The target is a bacterial CHRD domain-containing protein.

Target sequence: MGHLFLESETRQLQKDEIAGRVTTDRQSSWFSGHFPDNPILPGIAQLKMVADLIAASRDDGRHMTGLSRVKFRKIVKPGEILDIFATFVQIKEQYVFRITSGTDEVCSGVILFAKKNTL

Starting binder sequence: NIKKRTERMKIEKEGRKFNVEIRYRGLEATVYLKELDEKGEVINRLELERGAGAPMDSIDTILDFIIEHFR

In silico complex, binder last:
Amino acid sequence: MGHLFLESETRQLQKDEIAGRVTTDRQSSWFSGHFPDNPILPGIAQLKMVADLIAASRDDGRHMTGLSRVKFRKIVKPGEILDIFATFVQIKEQYVFRITSGTDEVCSGVILFAKKNTL
Amino acid sequence: NIKKRTERMKIEKEGRKFNVEIRYRGLEATVYLKELDEKGEVINRLELERGAGAPMDSIDTILDFIIEHFR
Repeated sequence: MGHLFLESETRQLQKDEIAGRVTTDRQSSWFSGHFPDNPILPGIAQLKMVADLIAASRDDGRHMTGLSRVKFRKIVKPGEILDIFATFVQIKEQYVFRITSGTDEVCSGVILFAKKNTL
Repeated sequence: NIKKRTERMKIEKEGRKFNVEIRYRGLEATVYLKELDEKGEVINRLELERGAGAPMDSIDTILDFIIEHFR
């Protein structure tokens, strides 16, 4: 049974901007088996944190349809506090995001979203 | 001269078809992943880059993420 601990202070900095904060818990299932002597937060966990932040801030029927220019720059260890910033670009219906730990950028990229009703 | 290497694979998982290309450049790597429908058209696309010393999830883990979140 895994734990993703999301402590979000969702702030509407501007209409199209959101921010959140995630505390990485050593006991989280994200670190189980990854790796026994060198716990590292998986990249996909970071992407899920961004997606969850966006979904919590918007309930408009959109879902992820793609990722582009995602770059992982730094290993994230248990106990690090991650700050997530995401900006909606209306023309392309996408979020540009970055994740920082302190002053270090650990991940950045673009998440593509589309309406769920595609019938 | 920076060493470059490309790996390509076709993977089918849970009835979904993926073309994966991994381009290595020195200690950096980029995963390009395309999911194909039954007609061979790209329906989902993912590009992940790992910088030197940064983590890169296994392809299997990335595919599980796509199957769970991309519909």

All structures and binding effects described here are computed predictions, and none has been measured.

## Step 1: F70->I

Problem: Binder F70 sits in a loop near the C-terminus and rests against target M64, T65, G66 and L67. What does F70->I do to the starting design?

Solution: The predicted stability of the complex is about the same, so the starting design remains the running best. I70 touches the same target residues, which suggests that a sizeable nonpolar side chain can serve here without an aromatic ring.

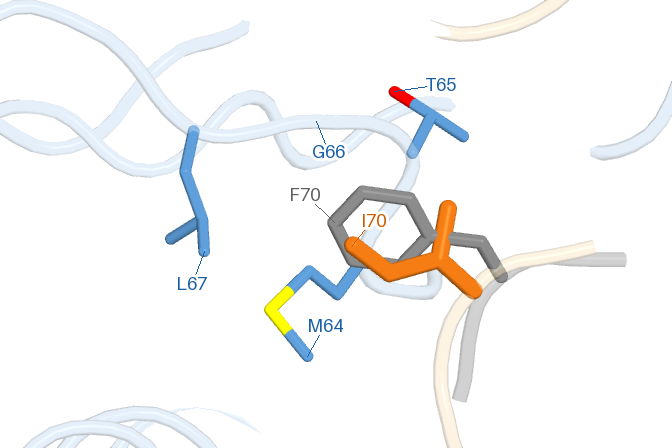
F70->I beside target M64, T65, G66 and L67, with the old side chain in gray, the new one in orange and the target's residues in blue. Dashes in these pictures mark polar contacts in a single prediction; only those that persist from model to model count as bonds in the text.

## Step 2: L48->K and R50->K

Problem: On binder strand 4, L48 lies against target V70 and F72, while R50 only grazes F72. How do L48->K and R50->K fare together?

Solution: The pair is predicted to destabilize the complex greatly and is dropped. The variant cannot be placed reliably on the target. Putting a charge against nonpolar V70 and F72 is a plausible cause, but the effects of the two mutations cannot be separated.

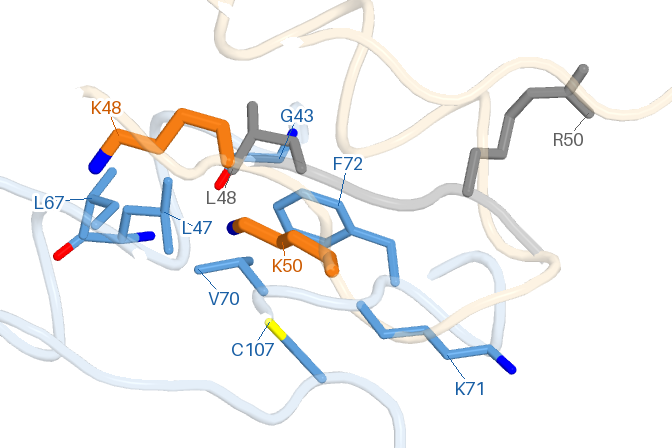
L48->K and R50->K, laid onto the earlier design's pose, with target residues including L67, V70 and F72.

## Step 3: F70->Y

Problem: F70->Y adds a hydroxyl to the binder ring that covers target M64 through L67. Does this addition matter?

Solution: Tyrosine is predicted to destabilize the complex, and F70 stays. The new contacts are uncertain, but the hydroxyl may be costly to bury if it finds no hydrogen-bond partner.

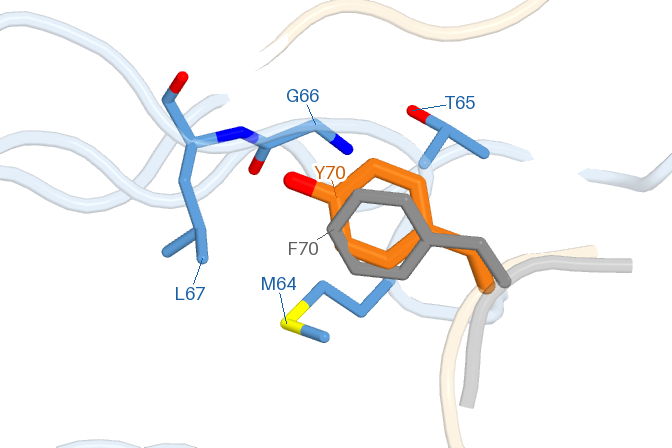
F70->Y beside target M64, T65, G66 and L67.

## Step 4: F70->G

Problem: F70->G removes the binder side chain that meets target M64 through L67. What follows?

Solution: The prediction is a destabilized complex, so the running best is unchanged. No dependable bound structure emerges. Glycine presumably leaves the patch uncovered and may also loosen the end of the binder.

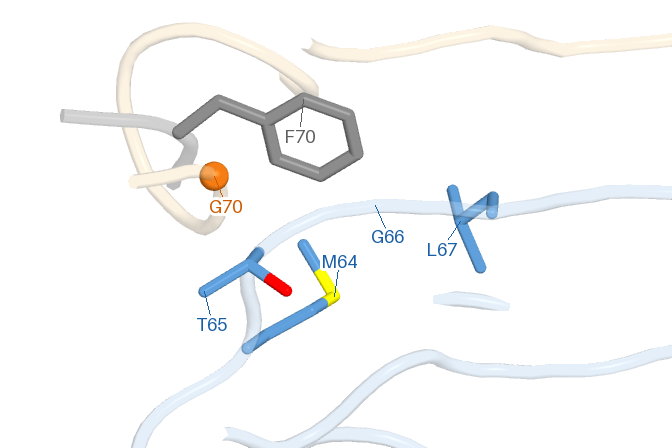
F70->G with the target stretch from M64 to L67.

## Step 5: G51->S and F70->Y

Problem: Binder G51, in the loop after strand 4, forms a backbone hydrogen bond with target F72, and binder F70 contacts target M64 through L67. What happens when G51->S accompanies F70->Y?

Solution: Together they are predicted to destabilize the complex, and neither is kept. The binding geometry is unresolved. Since F70->Y is unfavorable alone, it could account for the result, leaving the effect of serine unknown.

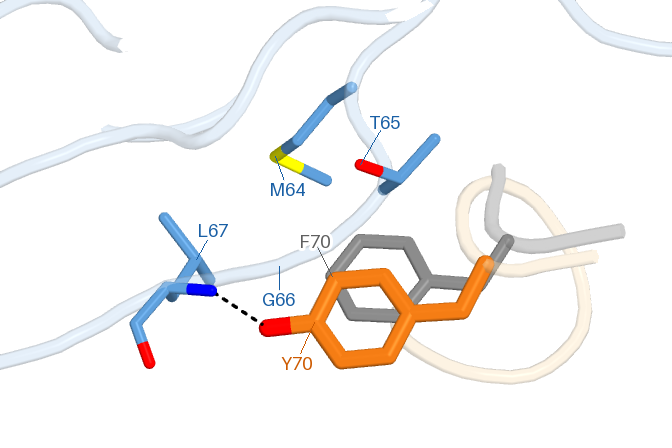
The F70->Y mutation of this pair, near target M64 through L67.

## Step 6: F65->R

Problem: From helix 1, binder F65 nestles among target I44, L47, K48 and M64. How does the complex respond to F65->R?

Solution: A large destabilization is predicted, and F65 is retained. Although the variant has no trustworthy placement, the chemistry suggests a reason: arginine brings a positive charge into a mostly nonpolar site, close to the like charge of target K48.

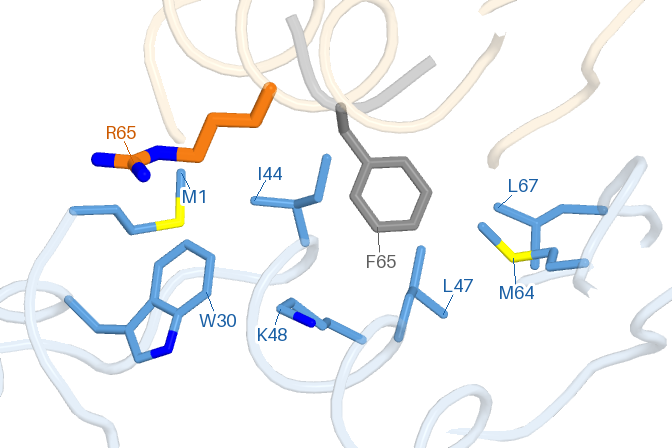
F65->R among target residues including I44, L47, K48 and M64.

## Step 7: E47->L

Problem: Binder E47, on strand 4, pairs through backbone hydrogen bonds with target L67 and V70. What is the effect of E47->L?

Solution: This mutation is predicted to destabilize the complex and is set aside. Its contacts cannot be assigned with confidence. Leucine has the same backbone groups as glutamate, so the original hydrogen bonds do not explain the loss.

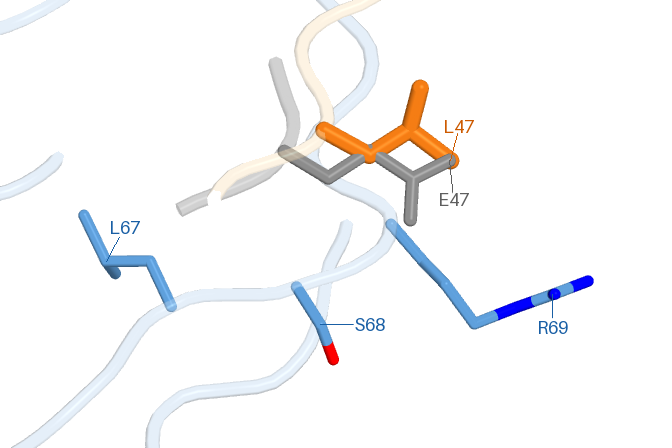
E47->L near target L67, S68 and R69.

## Step 8: E47->W

Problem: E47->W puts a large aromatic side chain on the binder residue whose backbone pairs with target L67 and V70. How does it compare with the running best?

Solution: Tryptophan, too, is predicted to destabilize the complex, so E47 remains. Again there is no reliable bound model. One possibility that fits both replacements is that a negative side chain suits the neighborhood of positively charged target R69.

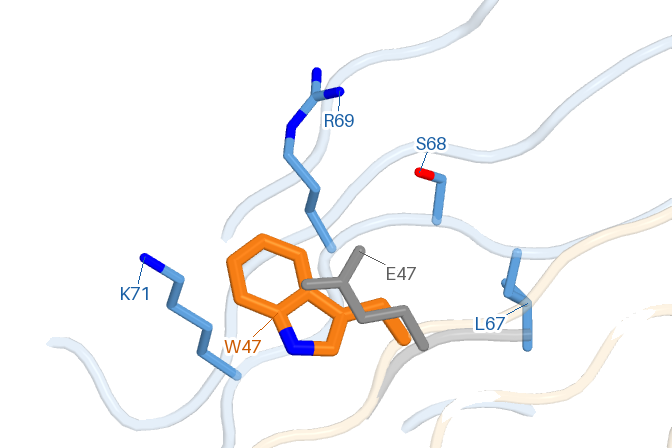
E47->W near target L67, S68, R69 and K71.

## Step 9: D57->L

Problem: Binder loop residue D57 touches target P42 and I44 and hydrogen-bonds to the backbone of G43 and I44. What comes of D57->L?

Solution: Predicted stability hardly moves, and the running best keeps D57. L57 contacts target F72 instead. Binder P55 trades target I40 for F72, and binder E68 gains a salt bridge with target K48. Meanwhile, binder E49 loses its salt bridge with target K71, and binder T61 leaves target I44. The gains and losses may roughly cancel.

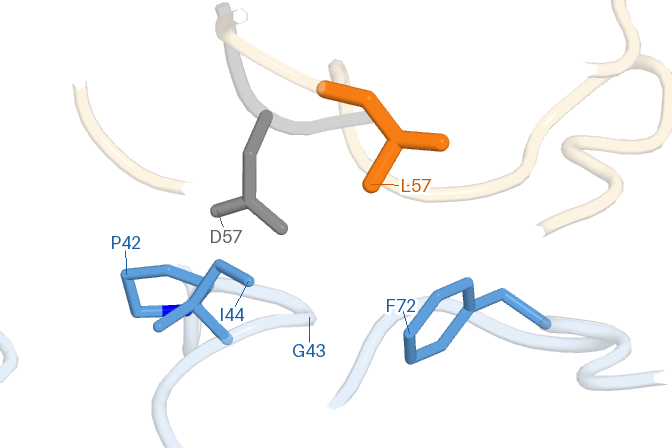
D57->L with target P42, G43, I44 and F72.

## Step 10: R45->K

Problem: On strand 4, binder R45 shares a backbone hydrogen bond with target L67. Does R45->K shift the balance?

Solution: The swap is predicted to be roughly neutral and is not carried forward. K45 makes only glancing contact with target G66 and L67. Both side chains are long and positive, which may be why either serves.

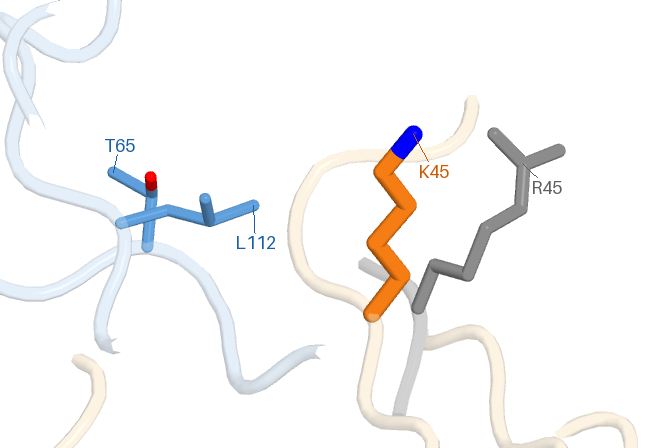
R45->K near target T65 and L112.

## Step 11: F70->M and R71->N

Problem: Binder F70 covers target M64 through L67, while its loop neighbor R71 has no consistent target contact. What do F70->M and R71->N do together?

Solution: They are predicted to stabilize the complex, and both enter the running best. M70 covers the same stretch, and N71 brushes target H63. Elsewhere, binder L48 reaches target L67 and binder E68 forms a salt bridge with target K48. Flexible methionine may fit the patch more closely, though this step alone cannot credit either mutation.

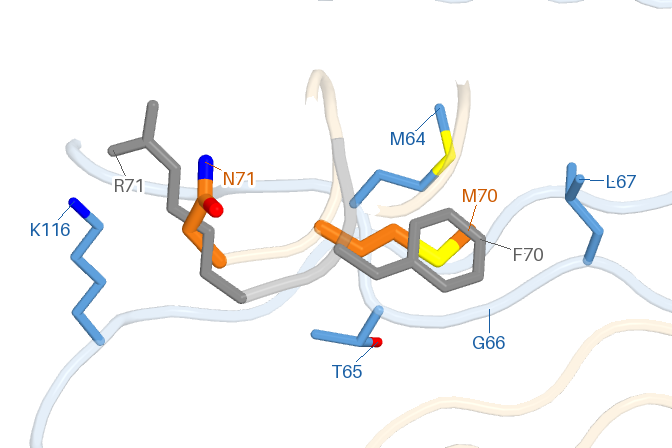
F70->M and R71->N with target M64 through L67 and K116.

## Step 12: T61->S

Problem: In helix 1, binder T61 leans on target I44. What results when T61->S removes a methyl group?

Solution: Serine is predicted to stabilize the complex and joins the running best. S61 scarcely reaches target I44, binder P55 gains contact with target F72, and binder L48 loses contact with target L67. The smaller residue may let the binder settle differently, but the contacts give no clear explanation.

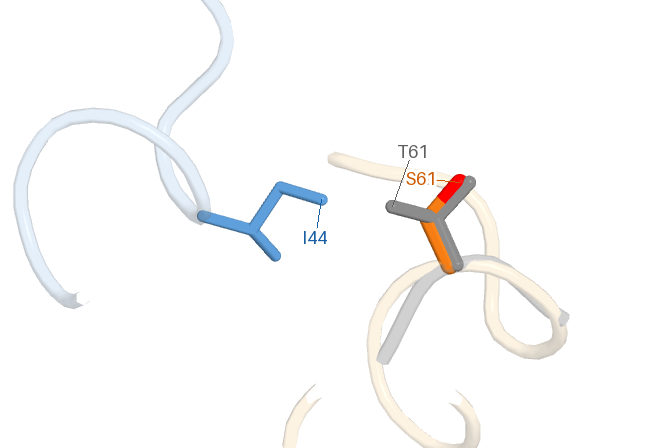
T61->S beside target I44.

## Step 13: M70->F

Problem: Binder M70 lies along target M64 through L67. With binder S61 and N71 in place, what does M70->F do?

Solution: Restoring phenylalanine is predicted to destabilize the complex, so M70 stays. The ring touches the same target residues, pointing to a difference in fit. This single change supports the idea that methionine contributes to the gain in step 11, perhaps because its unbranched chain adapts to the surface.

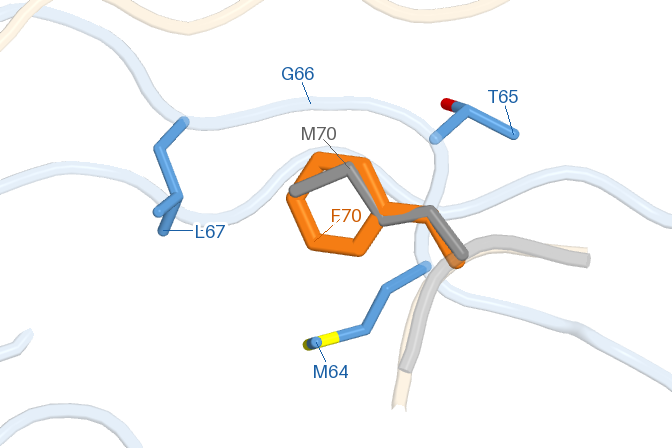
M70->F against target M64, T65, G66 and L67.

## Step 14: G53->F

Problem: Binder G53 sits in a loop and makes faint contact with target I75. How does adding a ring through G53->F play out?

Solution: The complex is predicted to be about as stable as before, and G53 is kept. F53 lies against target R73 and K74. These flexible, charged residues may offer a ring too little shelter to yield a net gain.

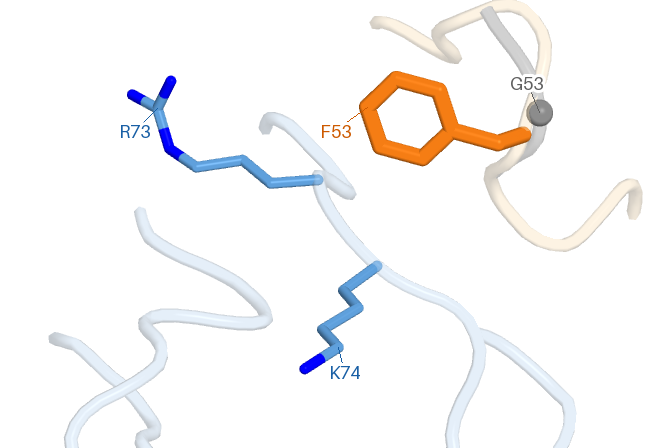
G53->F beside target R73 and K74.

## Step 15: L46->V

Problem: Binder L46, on strand 4, presses against target L67. What does the shorter side chain of L46->V bring?

Solution: Stabilization is predicted, and V46 becomes part of the running best. It still contacts target L67, and binder L48 regains its own contact with that residue. Valine's preference for strands may steady this segment, while its smaller size may make room for L48.

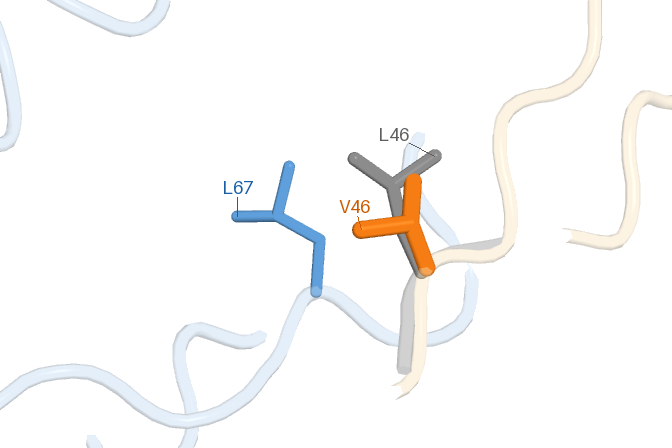
L46->V beside target L67.

## Step 16: R50->Y

Problem: At the end of strand 4, binder R50 just skims target F72. What is the outcome of R50->Y?

Solution: The mutation is predicted to stabilize the complex and is adopted. Y50 packs against target F72, binder L48 gains contact there too, and binder P55 moves from target I75 to F35 and I40. Binder E49 loses its salt bridge with target K71, and binder A54 parts from target R73. Fuller burial of F72 plausibly outweighs those losses.

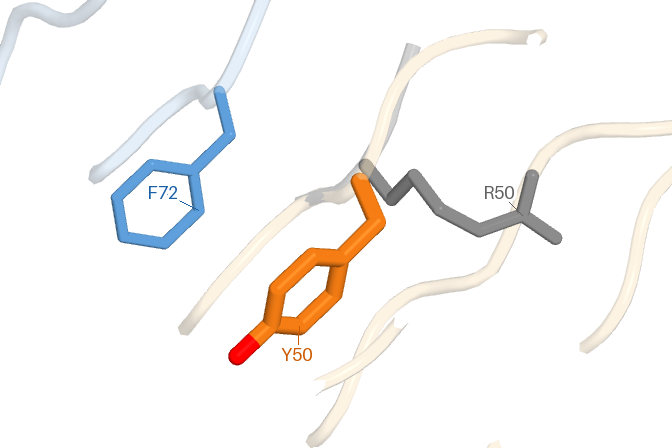
R50->Y beside target F72.

## The overall best design

The best design carries L46->V, R50->Y, T61->S, F70->M and R71->N. Together, these mutations are predicted to stabilize the complex greatly relative to the start.

Final binder sequence: NIKKRTERMKIEKEGRKFNVEIRYRGLEATVYLKELDEKGEVINRVELEYGAGAPMDSIDSILDFIIEHMN

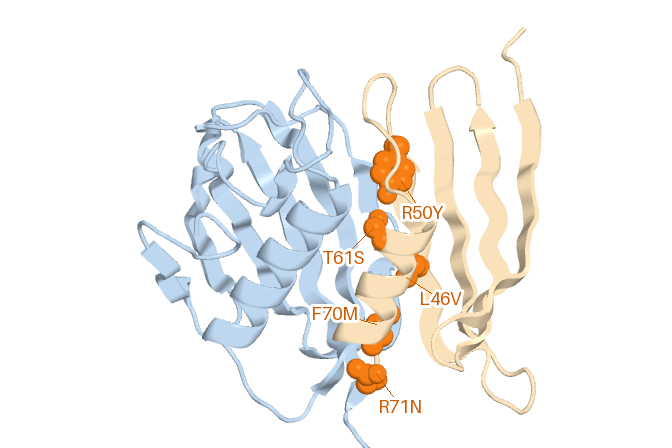
The whole final complex, with the target in pale blue, the binder in pale orange and the side chains that differ from the start as orange spheres.

## What this target wants

The predictions favor a binder whose backbone, at positions 45, 47, 49 and 51, hydrogen-bonds along target T65, L67, V70 and F72. The side chains in between cover the target's nonpolar surface: a compact valine at 46 meets L67, leucine at 48 spans L67, V70 and F72, and an aromatic tyrosine at 50 meets F72. At binder position 47, glutamate is preferred to leucine or tryptophan.

On the binder's helix, the favored arrangement sets F65 among target I44, L47, K48, M64 and L67, with a small serine at 61 and with E68 pairing with target K48. In the loops, methionine is the best residue tried at binder position 70, over target M64 through L67, and binder P55 covers target F35 and I40. Binder D57 hydrogen-bonds to the backbone of target G43 and I44, although leucine there does about as well.

The predictions argue against arginine at binder position 65, lysines at 48 and 50 together, and tyrosine or glycine at 70. They favor well-fitted side chains on the target's nonpolar patches, while extra bulk at binder position 53 brings no clear benefit.